# An Antibody Interface on a DUF3253 Domain: Side Chains Around an Exposed Glutamate

A glutamate on an exposed loop, flanked by a valine and near an aspartate, was the most distinctive feature of this site. It offered negative charge and hydrogen-bonding groups beside a greasy neighbour, and both chains of the starting antibody reached it. The target was a DUF3253 domain-containing protein from Micrococcaceae, and the sequence shown may be only one domain of it.

Target sequence: MGERIRATIRSLLSHRANTSICPSDVARIVGGPDEGWRKCMGQVRQIAAALAVQGEVVATQNGEPVEADGVKGPIRIRRRHPGE

Starting antibody, variable domains: VH: QVQLVESGGGVVKPGGSLRVSCVVSGFTFNNSVMHWVRQAPGKGLEWVSSIRQDGSIKNYAESVKGRFTISRDNAKNSLYLQMNSLRAEDTAVYYCARLAVPGDYILVLDPWGQGTLVTVSS VL: QAVVTQPPSVSGAPGQRVIISCTGSGSNLGDDKPVHWYQQLPGTAPKLLIYGNNNRPSGVPDRFSGSKSGTSASLAITGLQAEDEADYYCQSFPSATRAVFGGGTKLTVL

A model of the two together, with the target as the first chain:
């Protein structure tokens, strides 16, 4: 599961049209079409947080960097910008 | 090789302030999350604080929140912990440690420095 | 307040097997939270012994092994030697940048 989530985040963010994504974008791909994706949301946030620690992505809330697995409410996940 | 060297420890009275430092070499400091962990004499390890690579996110244990400030100077390969309003229970050896990622998503504290002793005594 | 519990002490004779337990909750030792183990020899800094539940770093003898089941983890030491006398800590990350340590276990070699 974790490797699939990580690969999905990387794949989605590799598309030039995706400036940012949300955890549910990832969960719907990994968890399937019905209600199964909601069960993956916590793990998606955990993997996003690990990728942020590695310097690969930034999780944001209202445009500000946050810990993906440490805040309540919606977040966005984006590539880390050069120089950031 | 990789080195983490803490300094700045000493004796200070309760209510006082002290800054400890960690100078690193042998890895790309600006790509690493850094942590402070302390150990009171004869006691266990207690996590204190962490700081993201660019300083954008800082985290603190509840026991030090509002009194301690973590910071870094990436140009000097240096990590700092400013300790204010010191209490007797802050007496400890203070270690810096690097957050390593030996697998793709496995996070671990490795390596650690040898520590610097802070003694808060009246 | 999330607490990670270890026995305060364990002991064994040379050549024996000892097991050090580490017990927590879903918030700090749940299925998605790998456990790491550190060895601290007297007067020295902690050294990484086991990471990610059961992985040995280079240079750590294979007589050290780790496992995790549910919210409990174990460090096993076989073929006990005098130099294994040390303090042992388990540790996890409740979140990616916040850590928690077990209380530590003093291993005495008889």
């Amino acid at each position: 599961m974790g490797e699939r989530i990580r690969a999905t985040i990387r794949s989605l963010l590799s598309h030039r049209a995706n400036t940012s994504i949300c955890p549910s974008d990832v969960a719907r791909i990994v968890g399937g079409p019905d209600e199964g994706w909601r069960k993956c949301m916590g793990q998606v946030r955990q993997i996003a947080a690990a990728l942020a620690v590695q310097g690969e992505v930034v999780a944001t809330q209202n445009g500000e960097p946050v810990e993906a697995d440490g805040v309540k409410g919606p977040i966005r996940i984006r590539r880390r910008h050069p120089g950031e | 090789q990789v080195q983490l060297v803490e300094s700045g420890g000493g004796v200070v009275k309760p209510g006082g302030s002290l800054r400890v430092s960690c100078v690193v070499s042998g890895f790309t400091f600006n790509n690493s999350v850094m942590h402070w962990v302390r150990q009171a004499p004869g006691k266990g390890l207690e996590w204190v604080s962490s700081i993201r690579q660019d300083g954008s996110i800082k985290n603190y244990a509840e026991s030090v929140k509002g009194r301690f400030t973590i910071s870094r100077d990436n140009a000097k390969n240096s990590l700092y912990l400013q300790m204010n309003s010191l209490r007797a229970e802050d007496t400890a050896v203070y270690y810096c440690a690097r957050l390593a990622v030996p697998g793709d998503y496995i996070l671990v504290l490795d390596p650690w420095g040898q520590g610097t002793l802070v003694t808060v005594s009246s | 307040q999330a607490v990670v519990t270890q026995p305060p002490s364990v002991s064994g004779a040379p050549g024996q097997r000892v097991i050090i337990s580490c017990t927590g909750s879903g918030s700090n030792l749940g299925d998605d939270k790998p456990v790491h183990w550190y060895q601290q020899l007297p007067g020295t800094a902690p050294k990484l012994l086991i990471y990610g539940n059961n992985n040995r770093p280079s240079g750590v003898p294979d007589r050290f092994s780790g496992s995790k089941s549910g919210t409990s983890a174990s460090l096993a030491i076989t073929g006990l030697q005098a130099e294994d006398e040390a303090d042992y800590y388990c540790q996890s990350f409740p979140s990616a940048t916040r850590a928690v340590f077990g209380g530590g276990t003093k291993l005495t070699v008889l």

The structures were modelled, and each verdict on binding is a computed forecast drawn from the modelled interface, not a measurement. The prefixes H: and L: mark the antibody's heavy and light chains, and unprefixed residues belong to the target. Numbering runs sequentially along each chain.

The glutamate is Glu67, beside Val66. In the starting model, H:Ile57 packed on both residues, while H:Asn59 and L:Thr97 hydrogen-bonded to Glu67. CDR-H3 lay over a helical surface containing Val53 and Gln54, with H:Asp104 forming a salt bridge to Arg6. The starting antibody served as the first reference. Each mutant was compared with the reference of the moment and replaced it only when predicted to bind better.

## The CDR-H2 edge at Val66 and Glu67

The first mutant carried H:Ile57→Tyr in CDR-H2, replacing the isoleucine that packed on Val66 and Glu67. It showed a predicted loss of affinity, and the reference was kept. The tyrosine could not be placed reliably, so its contacts are unknown. Its bulky, rigid ring may have suited this small patch poorly.

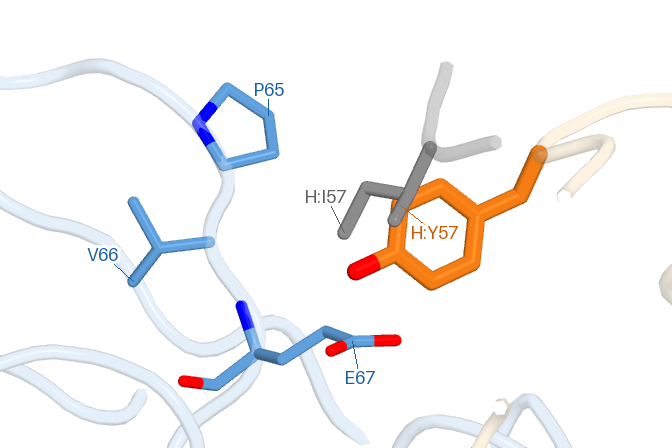
H:Ile57→Tyr near Pro65, Val66 and Glu67, with the old side chain in gray, the new one in orange and the target's residues in blue. Each close-up shows one of several predicted models, with close polar atoms joined by dashes; the description keeps to bonds found in a majority of the models.

At the same position, H:Ile57→Arg exchanged the hydrophobic side chain for a long, positively charged one. Predicted affinity was again lower, and the reference stood. No dependable placement emerged for the arginine. Attraction to Glu67 was conceivable, but a charged group was probably a poor substitute for isoleucine beside Val66.

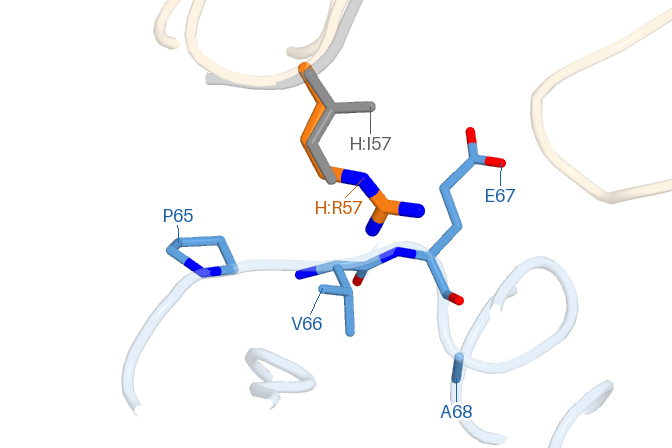
H:Ile57→Arg, laid onto the earlier design's pose, near Pro65, Val66, Glu67 and Ala68.

H:Asn59→Asp altered the neighbouring CDR-H2 residue whose side chain had hydrogen-bonded to Glu67. This mutation was expected to reduce affinity and was not carried forward. The aspartate's position was uncertain, but placing a second negative charge near Glu67 would plausibly have caused repulsion.

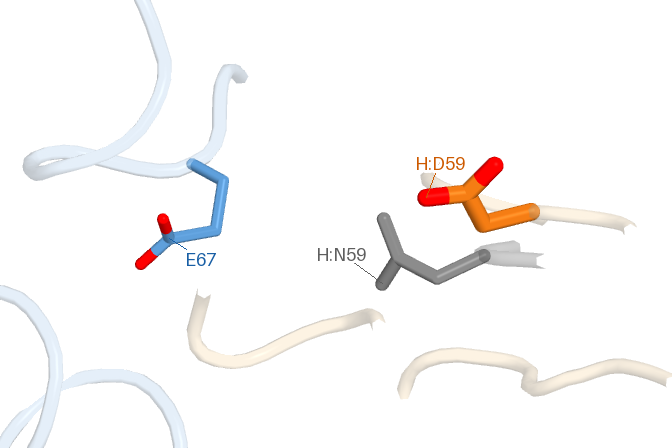
H:Asn59→Asp near Glu67.

## From the helical surface to the light-chain loop

The next mutant combined H:Ser32→Pro/H:Leu107→Phe/L:Pro94→Leu, in CDR-H1, CDR-H3 and CDR-L3. H:Ser32 and L:Pro94 had made no lasting contact with the target, and H:Leu107 had only grazed Val53. A large predicted gain followed, and the triple mutant became the reference. H:Phe107 now packed on Ala49, Ala50 and Val53, L:Leu94 came just within reach of Asp69, and H:Pro32 still had no steady contact. Around Glu67, the side chain of L:Ser95 and the backbones of L:Ala96 and L:Thr97 gained hydrogen bonds, while L:Ala96 gave up its packing on Ala49 and its backbone bond to Asp69. The larger aromatic side chain probably covered more of the nonpolar surface, but the three mutations arrived together and their shares cannot be separated.

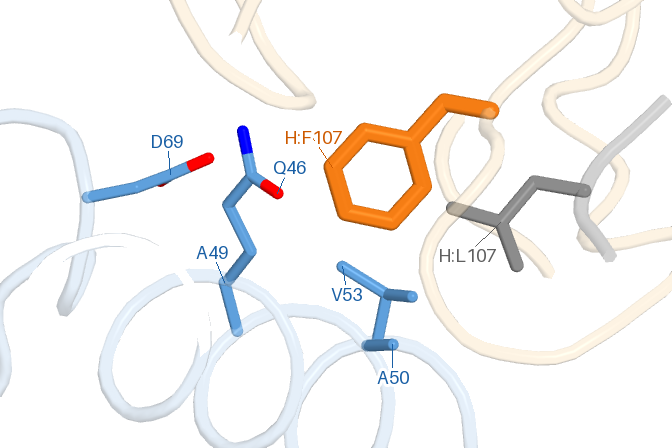
H:Leu107→Phe near Gln46, Ala49, Ala50, Val53 and Asp69.

Another combination, H:Arg52→His/H:Ile57→Asn/L:Ser95→Asn, changed three residues around Glu67. H:Arg52 had lightly touched Ala52, Val66 and Glu67, H:Ile57 had packed on Val66 and Glu67, and L:Ser95 had hydrogen-bonded to Glu67. Predicted affinity was much lower, so the reference was unchanged. None of the new side chains could be positioned with confidence. Replacing isoleucine with polar asparagine may have weakened the hydrophobic contact, but the combination does not show which mutation mattered most.

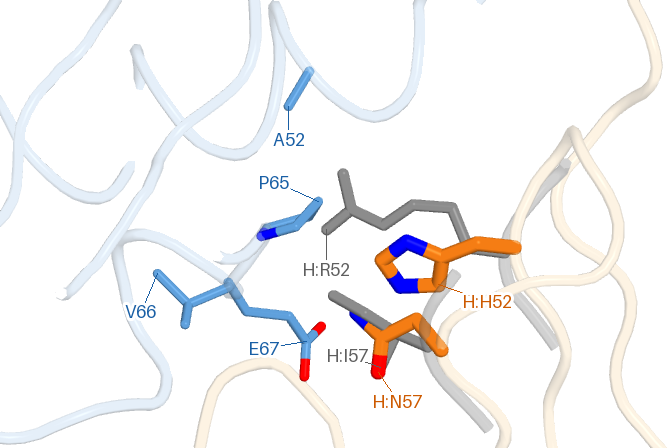
H:Arg52→His and H:Ile57→Asn, laid onto the earlier design's pose, near Ala52, Pro65, Val66 and Glu67.

In CDR-H3, H:Val101→Ile enlarged a side chain that had made only slight contact with Ala50, Val53 and Gln54. The mutation brought a predicted gain and entered the reference. H:Ile101 packed on Gln54, and the backbone of H:Tyr105 acquired a hydrogen bond to Gln46. The slightly larger hydrophobic side chain probably filled the space better.

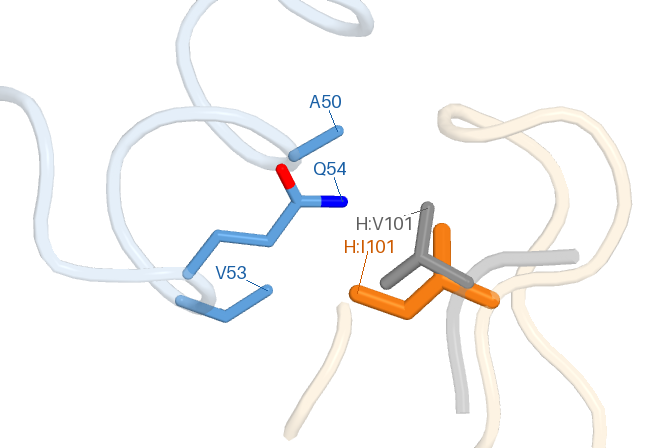
H:Val101→Ile near Ala50, Val53 and Gln54.

## CDR-H1, CDR-H2 and CDR-L3 around the site

H:Pro32→Val/H:Arg52→Tyr/H:Ile57→Asn came next. In the current reference, H:Pro32 packed on Val53, H:Arg52 brushed Ala52, Val53, Val66 and Glu67, and H:Ile57 packed on Val66 and Glu67. The combination was expected to reduce affinity greatly, and it was set aside. The replacements had no trustworthy placement. Loss of the arginine's positive charge near Glu67 may have contributed, but so may either of the other mutations.

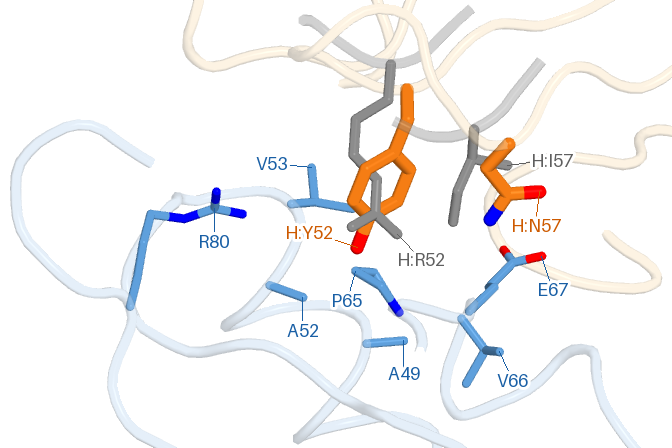
H:Arg52→Tyr and H:Ile57→Asn near Ala49, Ala52, Val53, Pro65, Val66, Glu67 and Arg80.

L:Ser95→Asn was then examined alone, at the CDR-L3 serine that hydrogen-bonded to Glu67. The result was a large predicted loss, and serine remained in the reference. The asparagine packed on Asp69 and Gly70 instead, and the backbone hydrogen bond of L:Ala96 moved from Glu67 to Asp69. Farther away, H:Tyr105 lost its backbone bond to Gln46 and H:Phe107 its packing on Ala49. Since both side chains are polar, the greater size of asparagine is the likelier source of the disruption.

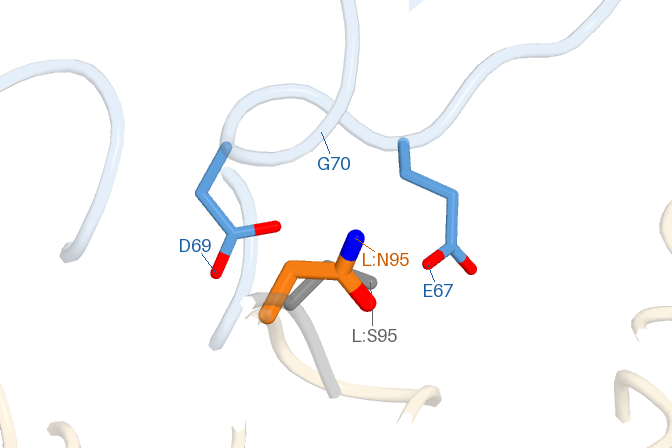
L:Ser95→Asn near Glu67, Asp69 and Gly70.

H:Pro32→Leu replaced the CDR-H1 proline that packed on Val53. For this single mutation too, predicted affinity fell sharply, leaving the reference as it was. The leucine's placement was unclear. Hydrophobic character was retained, so the difference may lie in leucine's greater size and flexibility.

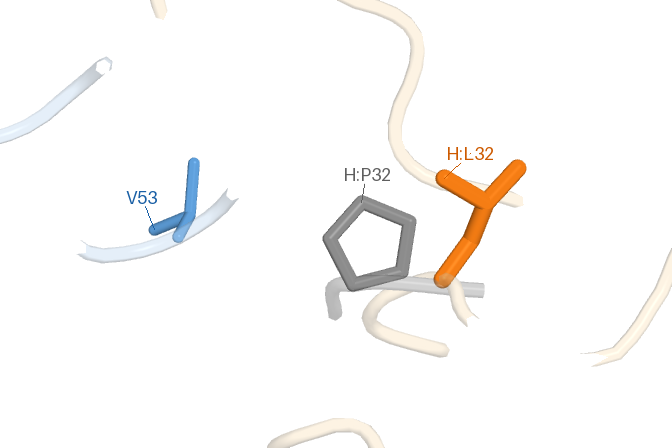
H:Pro32→Leu, laid onto the earlier design's pose, near Val53.

H:Gly55→Glu introduced a negative charge at a CDR-H2 position with no steady target contact. The mutation was expected to enhance affinity, and the mutant became the reference. Yet the glutamate also made no steady contact, so the modelled contacts do not explain the gain.

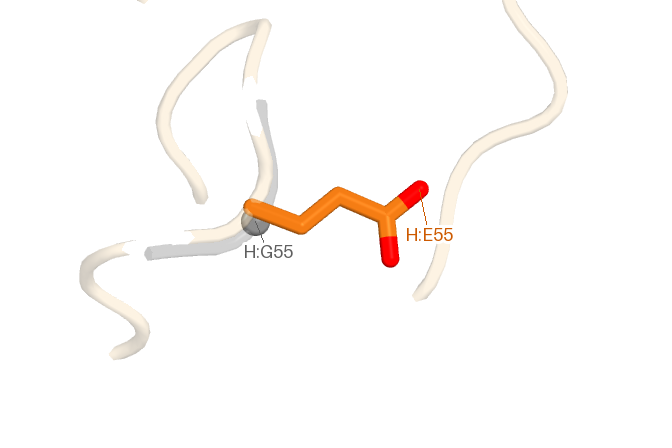
H:Gly55→Glu in CDR-H2, with no target residue close enough to be drawn.

## The CDR-H3 tyrosine and its surroundings

H:Tyr105→Gly removed an apparently well-connected side chain. The tyrosine had packed on Gly2, Arg6, Ile47 and Ala50 and hydrogen-bonded to Glu3, while its backbone bonded to Gln46. Predicted affinity was essentially unchanged, and the reference was retained. The glycine made only slight contact with Gln46, Ile47 and Ala50. The tyrosine's many contacts therefore seemed to contribute less than their number implied, and the model offers no clear reason.

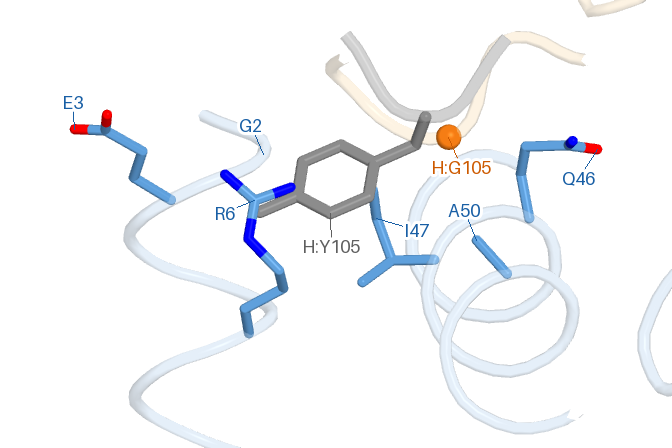
H:Tyr105→Gly near Gly2, Glu3, Arg6, Gln46, Ile47 and Ala50.

H:Tyr105→Ala/L:Ser95→Asn/L:Ala96→Asp altered that tyrosine together with two CDR-L3 residues. L:Ser95 had hydrogen-bonded to Glu67 and packed on Glu67 and Asp69, and the backbone of L:Ala96 had hydrogen-bonded to Glu67. The mutant showed a large predicted loss and was not adopted. Its new side chains could not be located reliably. L:Ser95→Asn had been strongly unfavourable by itself and may account for much of the loss, but the effects of the other two mutations remain unresolved.

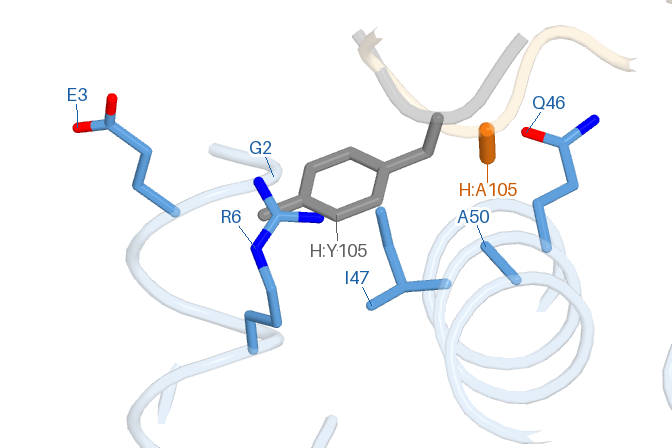
H:Tyr105→Ala near Gly2, Glu3, Arg6, Gln46, Ile47 and Ala50.

H:Ile57→Met returned to the CDR-H2 residue packed on Val66 and Glu67. No appreciable change in affinity was predicted, so isoleucine was kept. Methionine packed on the same two residues, and L:Asp32 gained packing on Gly42. The shared hydrophobic character of the two side chains probably explains the similar result.

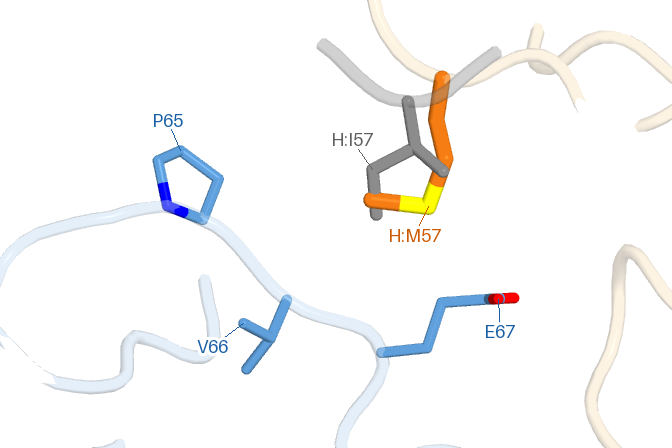
H:Ile57→Met near Pro65, Val66 and Glu67.

H:Ile101→Val shortened the CDR-H3 side chain that packed on Ala50 and Gln54. This gave a predicted loss, and H:Ile101 stayed. The valine only skimmed Ala50, Val53 and Gln54, consistent with a smaller side chain covering less of the surface.

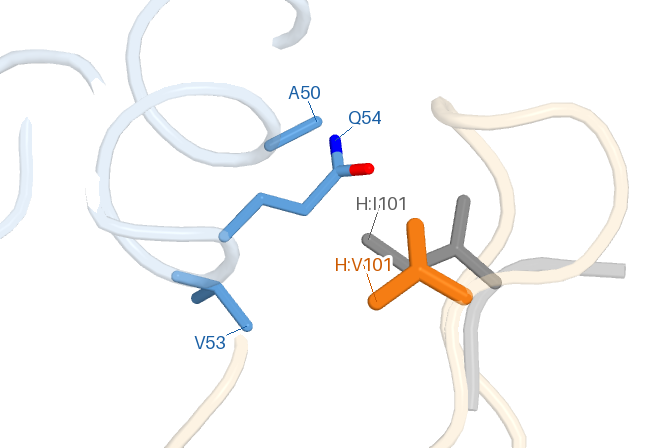
H:Ile101→Val near Ala50, Val53 and Gln54.

H:Tyr105→Leu put a nonpolar side chain where tyrosine had contacted Gly2, Arg6, Ile47 and Ala50, hydrogen-bonded to Glu3 and, through its backbone, bonded to Gln46. Affinity was predicted to be far lower, and the reference was preserved. Leucine still packed on Ile47 and Ala50, and H:Ile101 gained packing on Val53. However, H:Asp104 now lay near the like-charged Glu3, and the salt bridge between H:Asp54 and Arg80 disappeared. These charge changes may explain the loss better than the missing tyrosine contacts, since glycine had shed most of those without a predicted penalty.

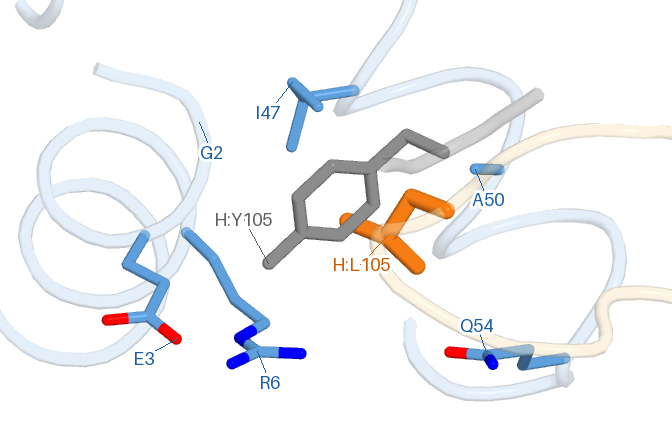
H:Tyr105→Leu near Gly2, Glu3, Arg6, Ile47, Ala50 and Gln54.

## CDR-H1 and the flanking contacts

H:Pro32→Met tested another hydrophobic replacement for the proline packed on Val53. It, too, was expected to reduce affinity substantially, and proline was retained. The methionine had no dependable position. Its longer, more flexible side chain was probably a poor match for the space occupied by compact proline.

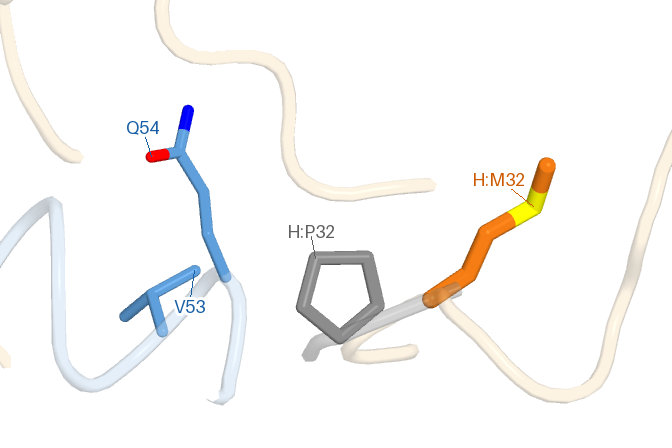
H:Pro32→Met, laid onto the earlier design's pose, near Val53 and Gln54.

H:Phe107→Tyr added a hydroxyl group to the CDR-H3 aromatic residue that packed on Ala49, Ala50 and Val53. Predicted affinity was lower, and phenylalanine remained. The tyrosine side chain hydrogen-bonded to Asp69 and to the backbone of Ala50, but it packed only on Ala50. H:Ile101 gained packing on Val53, and the backbone hydrogen bond to Gln46 passed from H:Tyr105 to L:Asp32. The added polarity probably suited this largely nonpolar patch less well, despite the new hydrogen bonds.

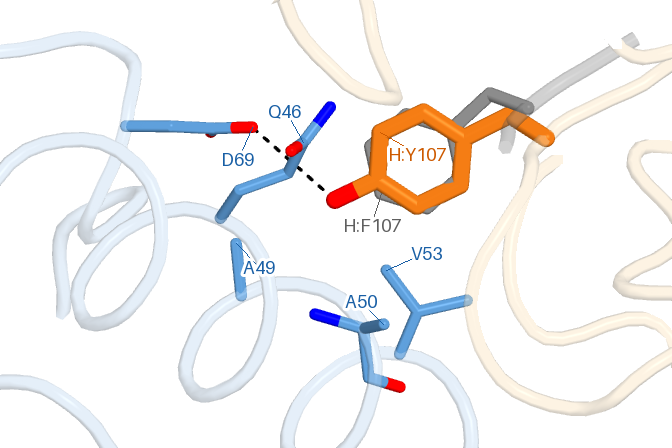
H:Phe107→Tyr near Gln46, Ala49, Ala50, Val53 and Asp69.

H:Ile57→Thr replaced the isoleucine on Val66 and Glu67 with a smaller, more polar residue. The outcome was a predicted loss, and the reference did not change. Threonine made no steady contact with the target, although the side chain of L:Lys33 gained a hydrogen bond to the backbone of Asp69. Reduced hydrophobic contact is the likely reason.

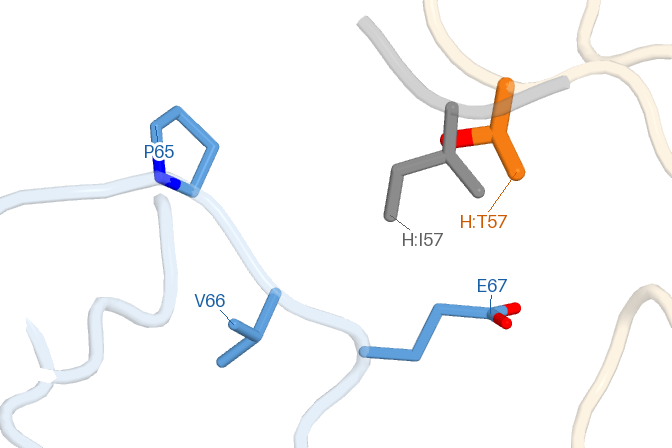
H:Ile57→Thr near Pro65, Val66 and Glu67.

## The complete interface

The best predicted design combined H:Ser32→Pro, H:Gly55→Glu, H:Val101→Ile, H:Leu107→Phe and L:Pro94→Leu. Its predicted affinity was much higher than that of the starting antibody, and its modelled interface carried moderate confidence.

Final antibody, variable domains: VH: QVQLVESGGGVVKPGGSLRVSCVVSGFTFNNPVMHWVRQAPGKGLEWVSSIRQDESIKNYAESVKGRFTISRDNAKNSLYLQMNSLRAEDTAVYYCARLAIPGDYIFVLDPWGQGTLVTVSS VL: QAVVTQPPSVSGAPGQRVIISCTGSGSNLGDDKPVHWYQQLPGTAPKLLIYGNNNRPSGVPDRFSGSKSGTSASLAITGLQAEDEADYYCQSFLSATRAVFGGGTKLTVL

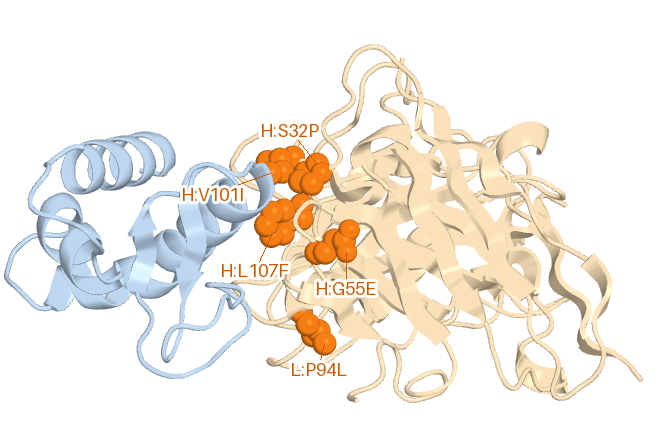
The whole final complex, with the target in pale blue, the binder in pale orange and the side chains that differ from the start as orange spheres.

## What this target wants from a binder

Over the helical surface, the predictions favored hydrophobic side chains of particular sizes. H:Ile101 was preferred to valine against Ala50 and Gln54. Phenylalanine at H:107 was preferred to tyrosine against Ala49, Ala50 and Val53, though its advantage over leucine was seen only within a triple mutant. At H:32, proline packed on Val53 and was strongly preferred to leucine and methionine. Valine failed there only in combination, and the benefit of proline over serine was never isolated.

Around Glu67, the predictions favored a hydrophobic H:Ile57 or H:Met57. Tyrosine, arginine and threonine were each unfavourable there, while asparagine appeared only in losing combinations. Neutral asparagine was preferred to aspartate at H:59, and small, polar serine was strongly preferred to asparagine at L:95. Retaining H:Arg52 was the cautious choice, since its replacements were tested only alongside other mutations.

H:Tyr105 showed why contacts should not simply be counted: glycine was predicted to be nearly neutral, but leucine was strongly unfavourable. Glutamate at H:55 was favored without a visible contact to explain it. Overall, the predictions supported compact hydrophobic packing on the helices and small or neutral hydrogen-bonding groups near Glu67, while advising against added negative charge at H:59 and extra bulk at L:95.